Editing a Minibinder Against FliT

The target is the flagellar protein FliT from Psychrosphaera.

Target sequence: MITLDTLKQDFKSALESAEAERIQQVLESFDKTCRLLIEQEDDVNNKKIIIEACLQLQKNWELQIIQLKAKVKGELADIRNNGKKIKKYLTSY

Starting binder sequence: MEEEKREAVKEIARIYFRLSRRYIRLQEELVKVLGETGEYEKIPEAKREAKSFFERFLKDSKDELSEEEVREVAEEYLSFLEAAAELLQ

Co-folded model of the target and the binder:
């Protein structure tokens, strides 16, 4: 059985790999798990607690996804800048 | 390599798009549960969270997502607002 704690570990691992397909698979599992937990819970107060836990996880993951995007965009800018520096160097001789 | 990095940014943006839709749906489910528990005073906080998230989504996604993808998140947000309004009237 997949739990929210298992998904936290899987997401952390997927982020470290930086593989978009792995991240997407974990998020799909998260969606299915959240839906199942919420739908199976009959007690409205427990259902609220589950929804709040899912929201907190997703808020944390939003921040990490934004950070990953910023990191990759920075790497792209570095590639472009390094190319310009090499071109300037080669043309100055 | 540059093309690979550009494709990675687009893939990450699509992940963020899917995450954004789910977050808003969960906020809508929270609001419905708050209606069931009678905790209507907590619905304004859920509205503030959803609004803050949607504004952040628009700012962070404008360069990487299609207009249609942005519209889909906006439609989820409007559905959330409608649900919250029905409970608060």
């Amino acid at each position: 059985m997949i739990t929210l704690d298992t998904l936290k570990q899987d997401f952390k691992s997927a982020l470290e790999s930086a593989e978009a397909e792995r991240i997407q698979q974990v998020l799909e599992s998260f969606d299915k798990t959240c839906r199942l937990l919420i739908e199976q819970e009959d007690d409205v107060n427990n259902k609220k607690i589950i929804i709040e836990a899912c929201l907190q996880l997703q808020k944390n993951w939003e921040l990490q996804i934004i950070q990953l995007k910023a990191k990759v965009k920075g790497e792209l800018a570095d590639i472009r800048n390094n190319g310009k520096k090499i071109k300037k160097y080669l043309t100055s001789y | 390599m540059e093309e690979e990095k550009r494709e990675a940014v687009k893939e990450i943006a699509r992940i963020y798009f899917r995450l954004s839709r789910r977050y808003i749906r969960l906020q809508e489910e929270l609001v419905k549960v708050l209606g069931e528990t009678g905790e209507y005073e907590k619905i304004p906080e859920a509205k503030r969270e959803a609004k803050s998230f949607f504004e952040r989504f628009l700012k962070d996604s404008k360069d990487e997502l299609s207009e249609e993808e942005v519209r889909e998140v906006a439609e989820e947000y409007l559905s959330f607002l409608e649900a919250a309004a029905e409970l608060l009237q």

All structures here are predictions, and every binding outcome is computed from their interfaces rather than measured.

Round 1 makes four edits to the starting binder, the initial baseline: Glu2Asp, Lys5Leu and Glu29Lys in helix 1, and Lys42Arg in helix 2. Glu2 and Lys5 form salt bridges with target Arg80 and Glu75, Glu29 grazes target Ile51, and Lys42 lies near the like-charged target Lys48. The variant scores level with the baseline and is set aside. Both bridges disappear, but Leu5 still touches target Glu75, Leu76 and Ile79, and Arg42 pairs with target Glu52. Gains and losses may cancel.

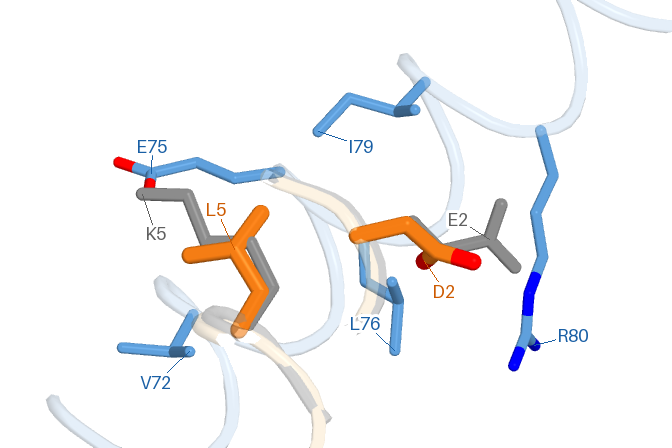
Lys5Leu and Glu2Asp near target Glu75, Leu76, Ile79 and Arg80, with old side chains gray, new ones orange and target residues blue. Dashes in these pictures mark polar contacts in a single prediction; only those that persist from model to model count as bonds in the text.

Round 2 tries Glu11Met in helix 1, where the glutamate rests against target Ala20. Predicted binding is essentially unchanged, and Glu11 stays. Methionine touches the same alanine, whose small side chain probably offers little extra surface for a hydrophobic partner to bury.

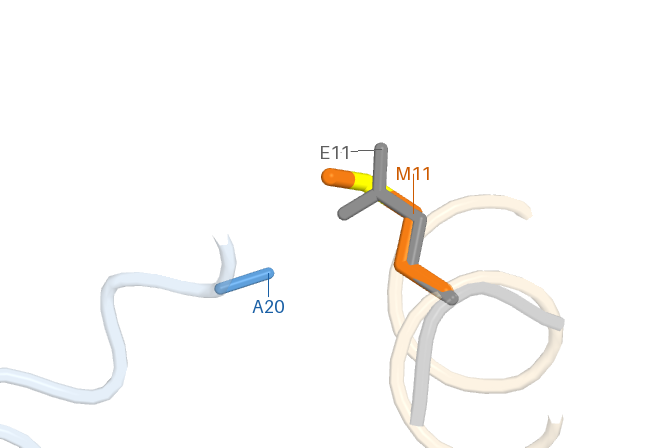
Glu11Met beside target Ala20.

Round 3 combines Arg6Gln, Ile15Phe, Leu19Thr and Arg22Ser, all in helix 1. Arg6 touches target Leu76 near Arg80, Ile15 meets target Ala20 and Ile23, Leu19 meets target Gln58 and Glu62, and Arg22 forms a salt bridge with target Asp31. The modelled interaction holds steady, so the baseline stands. Phe15 reaches further, to target Gln24 and Leu27, and Gln6 removes a likely repulsion. These changes may offset the contacts given up by the smaller Thr19 and Ser22.

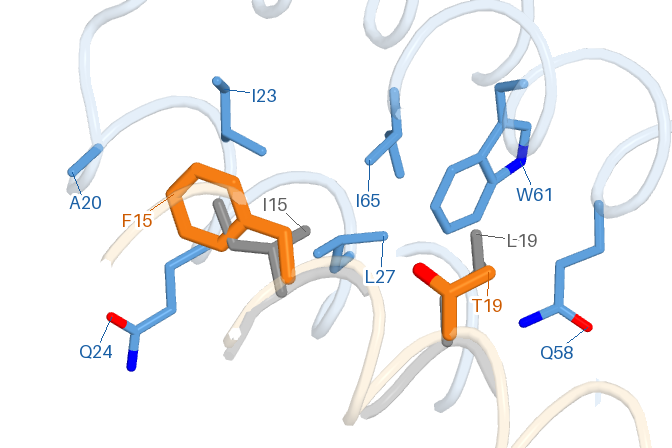
Ile15Phe and Leu19Thr among target Ala20, Ile23, Gln24, Leu27 and Gln58.

Round 4 pairs Val33Met in helix 1 with Glu64Trp in a loop. Val33 sits against target Lys47, Lys48 and Ile51, while Glu64 forms salt bridges with target Lys69 and Lys73. The variant scores far below the baseline and is dropped. The complex can no longer be modelled reliably, so there are no new contacts to interpret. Methionine might crowd the valine's site, and tryptophan cannot supply the charge that suits the lysines, but either edit or both could be responsible.

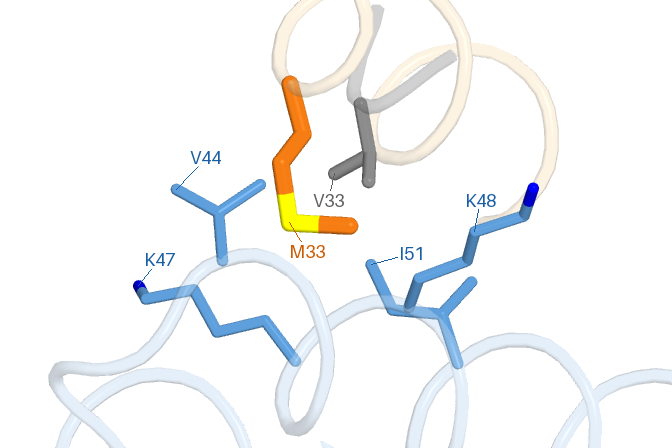
Val33Met with target Val44, Lys47, Lys48 and Ile51.

Round 5 tests Tyr16Phe. This helix 1 tyrosine lies against target Glu62, Ile65 and Ile66 and makes a hydrogen bond to Glu62. The edit has no appreciable effect on predicted affinity and is not kept. Phenylalanine loses the hydrogen bond but touches the same residues, suggesting that the ring matters more than its hydroxyl.

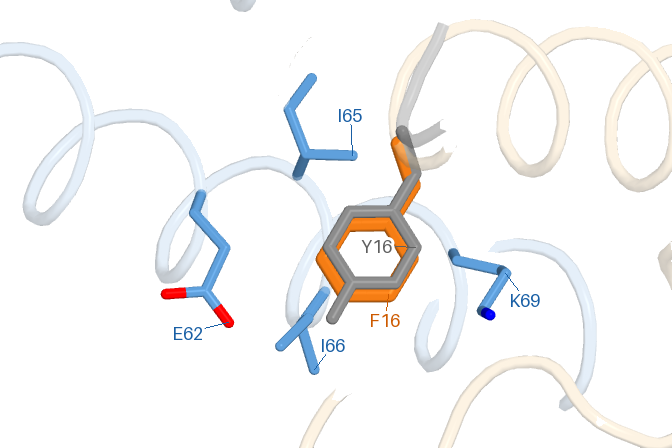
Tyr16Phe near target Glu62, Ile65, Ile66 and Lys69.

In round 6 the edit is Gln27Met, at a helix 1 position touching target Leu55. The two designs perform alike in silico, and the baseline is retained. Methionine also touches Leu55. A nonpolar side chain should suit a leucine, but this one finds no additional partner, and the hydrogen bond from binder Tyr16 to target Glu62 is lost elsewhere.

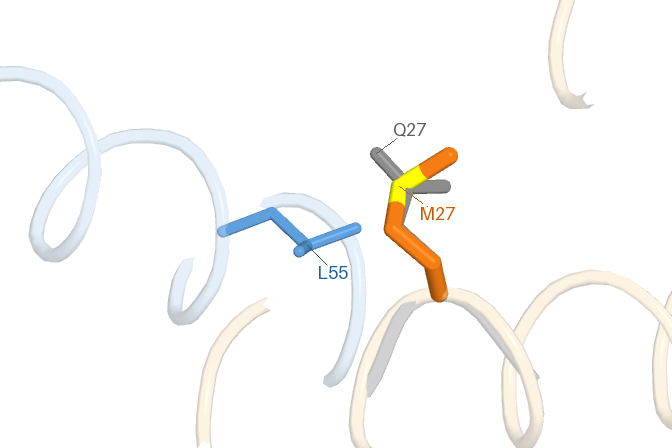
Gln27Met beside target Leu55.

Round 7 introduces Val9Ala and Tyr16Gly in helix 1, with Phe53Trp and Arg56Lys in helix 2. Val9 contacts target Lys69, Val72 and Lys73, Tyr16 covers target Ile65 and Ile66, and both Phe53 and Arg56 engage target Glu62, the latter through a salt bridge. The set is predicted to diminish binding and is discarded. Trp53 still touches Glu62, but Ala9 only brushes Val72, Gly16 has no lasting contact, and Lys56 lacks the bridge. Lost packing is a plausible cause, and glycine also tends to destabilize helices.

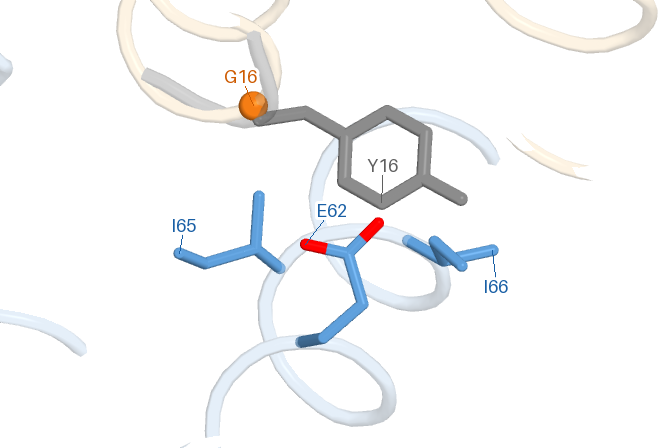
Tyr16Gly opposite target Glu62, Ile65 and Ile66.

Round 8 makes Ile15Val and Glu49Arg. Ile15 touches target Ala20 and Ile23, and Glu49, in helix 2, forms a salt bridge with target Lys59. The modelled interaction gets weaker, so neither edit is kept. The shorter valine no longer reaches Ile23. Arg49 finds a new partner in target Glu62 but places a positive charge beside Lys59. Either the lost packing or the reversed charge could account for the decline.

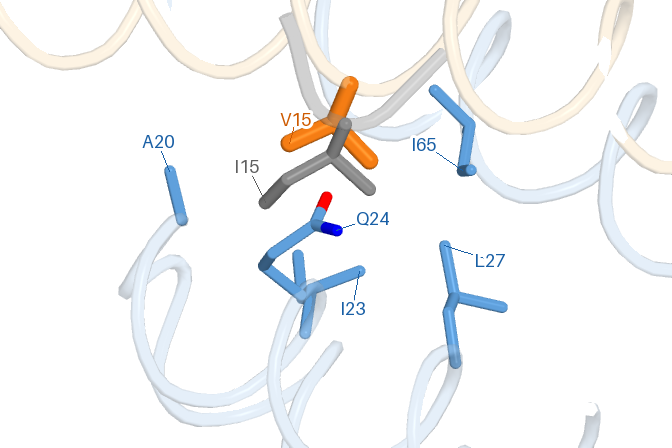
Ile15Val near target Ala20, Ile23 and Leu27.

Round 9 brings together Tyr16Lys and Glu49Trp, replacing the ring that covers target Ile65 and Ile66 and the acid that pairs with target Lys59. This variant underperforms the baseline in silico and is set aside. Lys16 makes only glancing contact with Ile65, as Trp49 does with Lys59. A flexible, charged chain is probably a poor cover for isoleucines, though the lost salt bridge may matter as well.

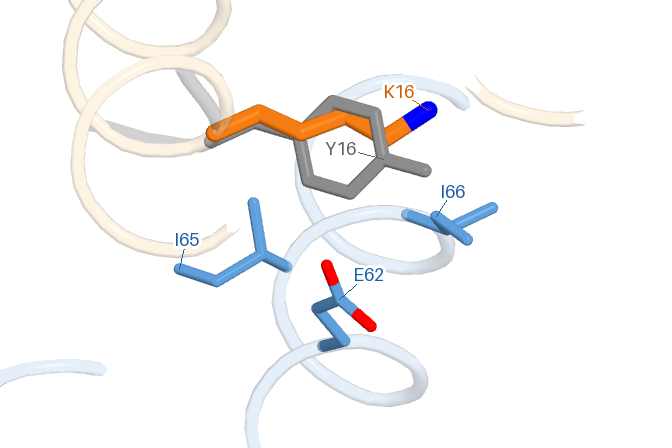
Tyr16Lys facing target Glu62, Ile65 and Ile66.

Round 10 tries Leu30His in helix 1, where the leucine contacts target Ile51 and Leu55. The edit is predicted to boost binding, and the variant becomes the baseline. His30 keeps those contacts and also touches target Glu52, forming a hydrogen bond with it. Histidine appears to suit a place where nonpolar surface borders an acid, since its ring can lie against the former while a ring nitrogen bonds to the latter.

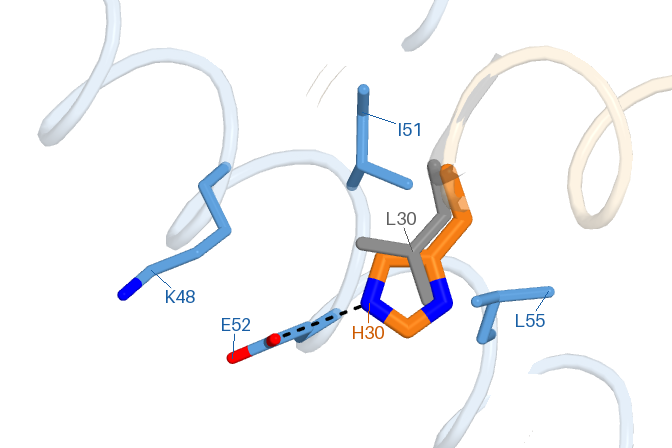
Leu30His among target Lys48, Ile51, Glu52 and Leu55.

Round 11 adds Arg6Val and Tyr16Trp to the His30 baseline. Here Arg6 lies close to the like-charged target Arg80, while Tyr16 bonds to target Glu62 and touches Ile66. The pair is expected to reduce affinity and is dropped. Val6 contacts target Leu76, but Trp16 merely skims its neighbors, and the links from binder Glu49 to target Lys59 and from binder Asp60 to target Lys69 vanish. The larger ring may fit poorly, although the valine's effect cannot be separated from it.

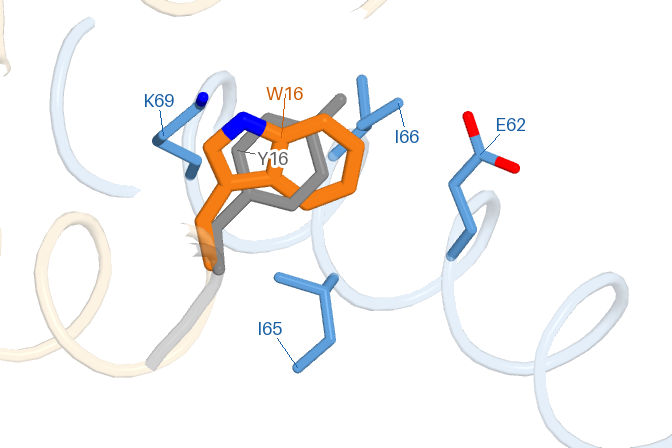
Tyr16Trp near target Glu62, Ile65, Ile66 and Lys69.

Round 12 tests Glu39Leu in the loop after helix 1, where the glutamate touches target Lys48 and forms a salt bridge with it. The variant scores on a par with the baseline, and Glu39 remains. Leucine still lies against Lys48. Contact with the lysine's hydrocarbon chain may compensate for the lost bridge, or the bridge may contribute little.

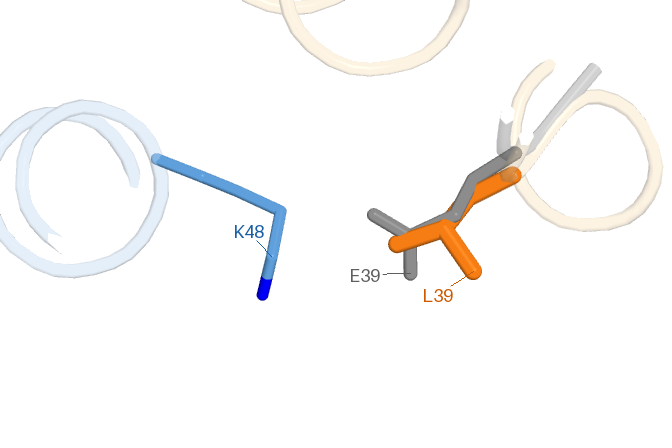
Glu39Leu beside target Lys48.

Round 13 combines Glu11Asp and Ile15Met. Both original residues touch target Ala20, and Ile15 also meets target Ile23. The result scores below the baseline and is not adopted. Asp11 retains its contact, and Met15 even extends to target Leu27, so the contacts do not explain the decline. Aspartate's weaker preference for helices and methionine's flexibility are possible factors.

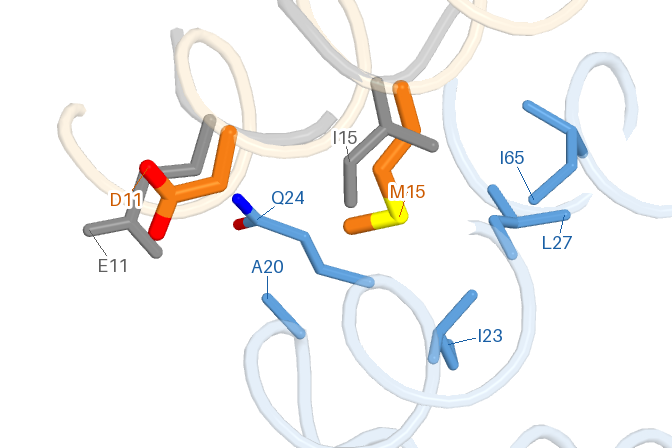
Ile15Met and Glu11Asp near target Ala20, Ile23 and Leu27.

Round 14 makes Arg14Ile in helix 1 and Val70Phe in helix 3. Neither original residue is in sustained contact with the target. The modelled interaction gets stronger, and both edits join the baseline. The new residues make no lasting target contact either, while binder Ile15 gains target Gln24 and binder Leu19 loses target Leu27. These small shifts offer no clear explanation, although an indirect effect on the binder's own packing is conceivable.

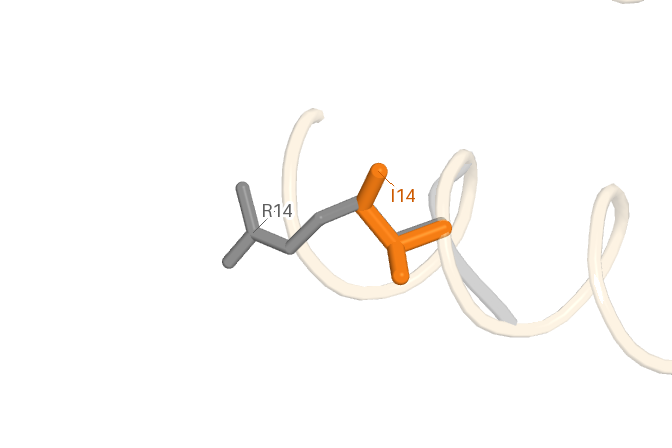
Arg14Ile, with no target residue close enough to be drawn.

Round 15 tries Val9Leu alone, where the valine touches target Val72 and Lys73. The edit is predicted to diminish binding, so the baseline stands. Leucine meets the same residues, while contacts from binder Glu2, Asp60 and Glu64 to target Ile79, Ile66 and Lys69, respectively, are lost. In this setting, the longer side chain may shift its neighbors without gaining a partner of its own.

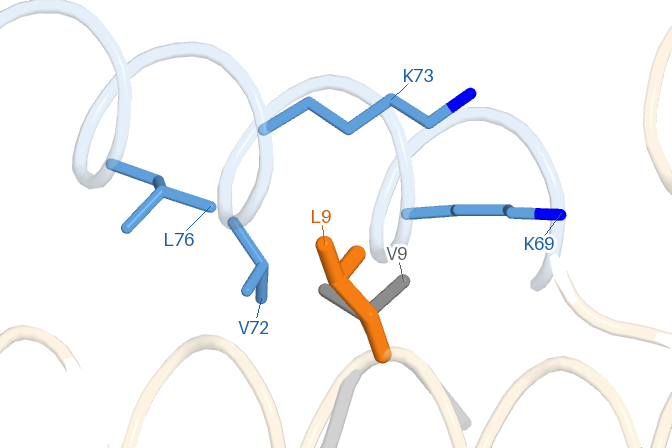
Val9Leu among target Lys69, Val72, Lys73 and Leu76.

Round 16 applies Val9Leu together with Arg18Thr, Arg22Gln and Thr37Leu, all in helix 1. Val9 touches target Val72 and Lys73, Arg18 makes a hydrogen bond to target Gln24, Arg22 contacts target Asp31, and Thr37 meets target Val44. The combination outperforms the baseline in silico, and all four edits are carried forward. Thr18 keeps the hydrogen bond and lies against target Gln24 and Leu27, while Gln22 touches Leu27 and bonds to its backbone. Leu37 extends to target Asn45 and Lys48, and Leu9 now reaches target Lys69.

Replacing the long arginines may let the helix settle closer, as binder Leu19 also gains target Leu27 and Trp61. No edit can be credited individually. Since Val9Leu underperforms alone, it may depend on the others or simply be outweighed by them.

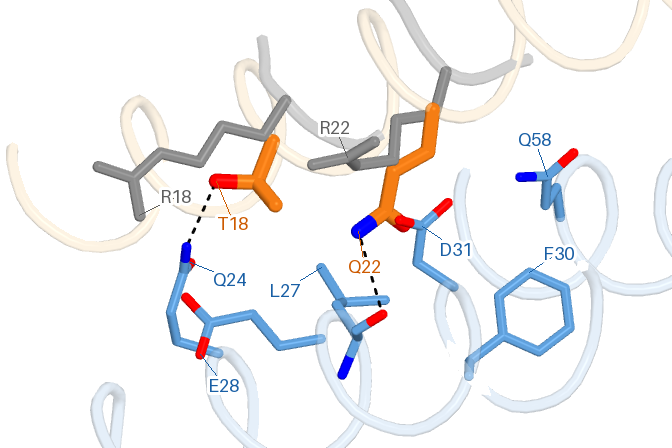
Arg22Gln and Arg18Thr near target Gln24, Leu27 and Asp31.

Round 17 tests Met1Ala at the binder's N-terminus, which grazes target Ile79. Expected affinity is about the same, and Met1 is retained. Alanine makes similarly faint contact, consistent with a chain end that contributes little to the interface.

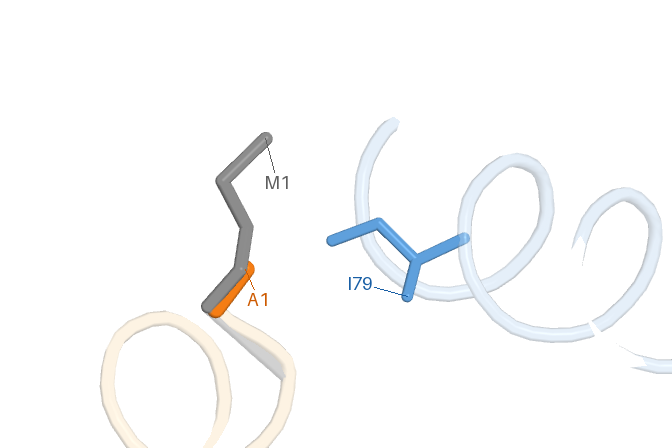
Met1Ala near target Ile79.

Round 18 makes Arg56Ala in helix 2, where the arginine forms a salt bridge with target Glu62. The variant matches the baseline in silico and is not adopted. Ala56 scarcely reaches Glu62, and binder Phe53 picks up target Lys59. The bridge seems dispensable here, perhaps because other binder residues already engage Glu62.

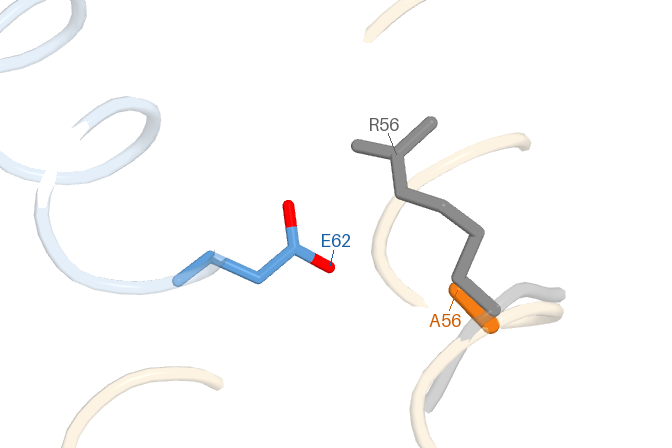
Arg56Ala opposite target Glu62.

The best design overall is the round 16 variant, which scores far above the starting binder and has a confidently predicted interface. It carries Val9Leu, Arg14Ile, Arg18Thr, Arg22Gln, Leu30His, Thr37Leu and Val70Phe.

Final binder sequence: MEEEKREALKEIAIIYFTLSRQYIRLQEEHVKVLGELGEYEKIPEAKREAKSFFERFLKDSKDELSEEEFREVAEEYLSFLEAAAELLQ

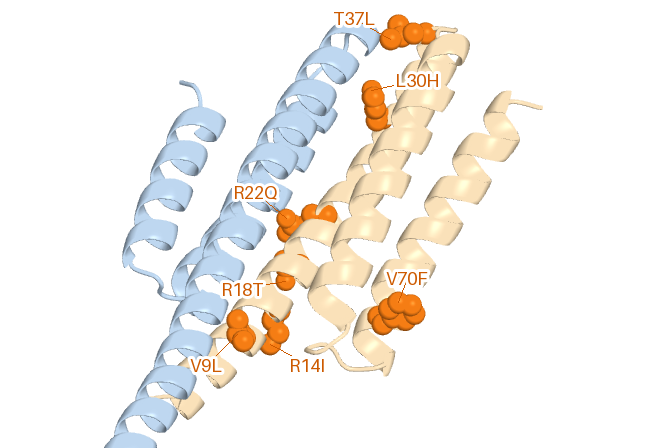
The final complex, with the target pale blue, the binder pale orange and the side chains that differ from the start as orange spheres.

For this target, the predictions favor a long helix that covers nonpolar surface and offers hydrogen bonds along its edges. Binder Ile12, Ile15, Leu19 and Leu26 supply hydrophobic contacts, reaching target Leu68 and Val72, Ile23, Leu27 and Trp61, and Ile51 and Leu55, respectively. Binder position 16 suits tyrosine or phenylalanine over target Ile65 and Ile66. Histidine at position 30, touching target Ile51 and Leu55 while bonding to Glu52, is the only gain isolated to a single edit. As a group with Leu9, the models also favor smaller, neutral polar residues at 18 and 22 near target Leu27, and leucine at 37 near target Val44. Ile14 and Phe70 are favored as a pair, for unclear reasons.

The predictions argue against Val9Leu on its own and, less directly, against glycine, lysine or tryptophan at binder position 16 and valine or methionine at 15, all tested only alongside other edits. With the same caveat, they favor keeping Glu49 opposite target Lys59, and especially avoiding the joint change of Val33 to methionine and Glu64 to tryptophan. Not every salt bridge needs protecting, since those from binder Glu39 and Arg56 can each be removed with little predicted effect.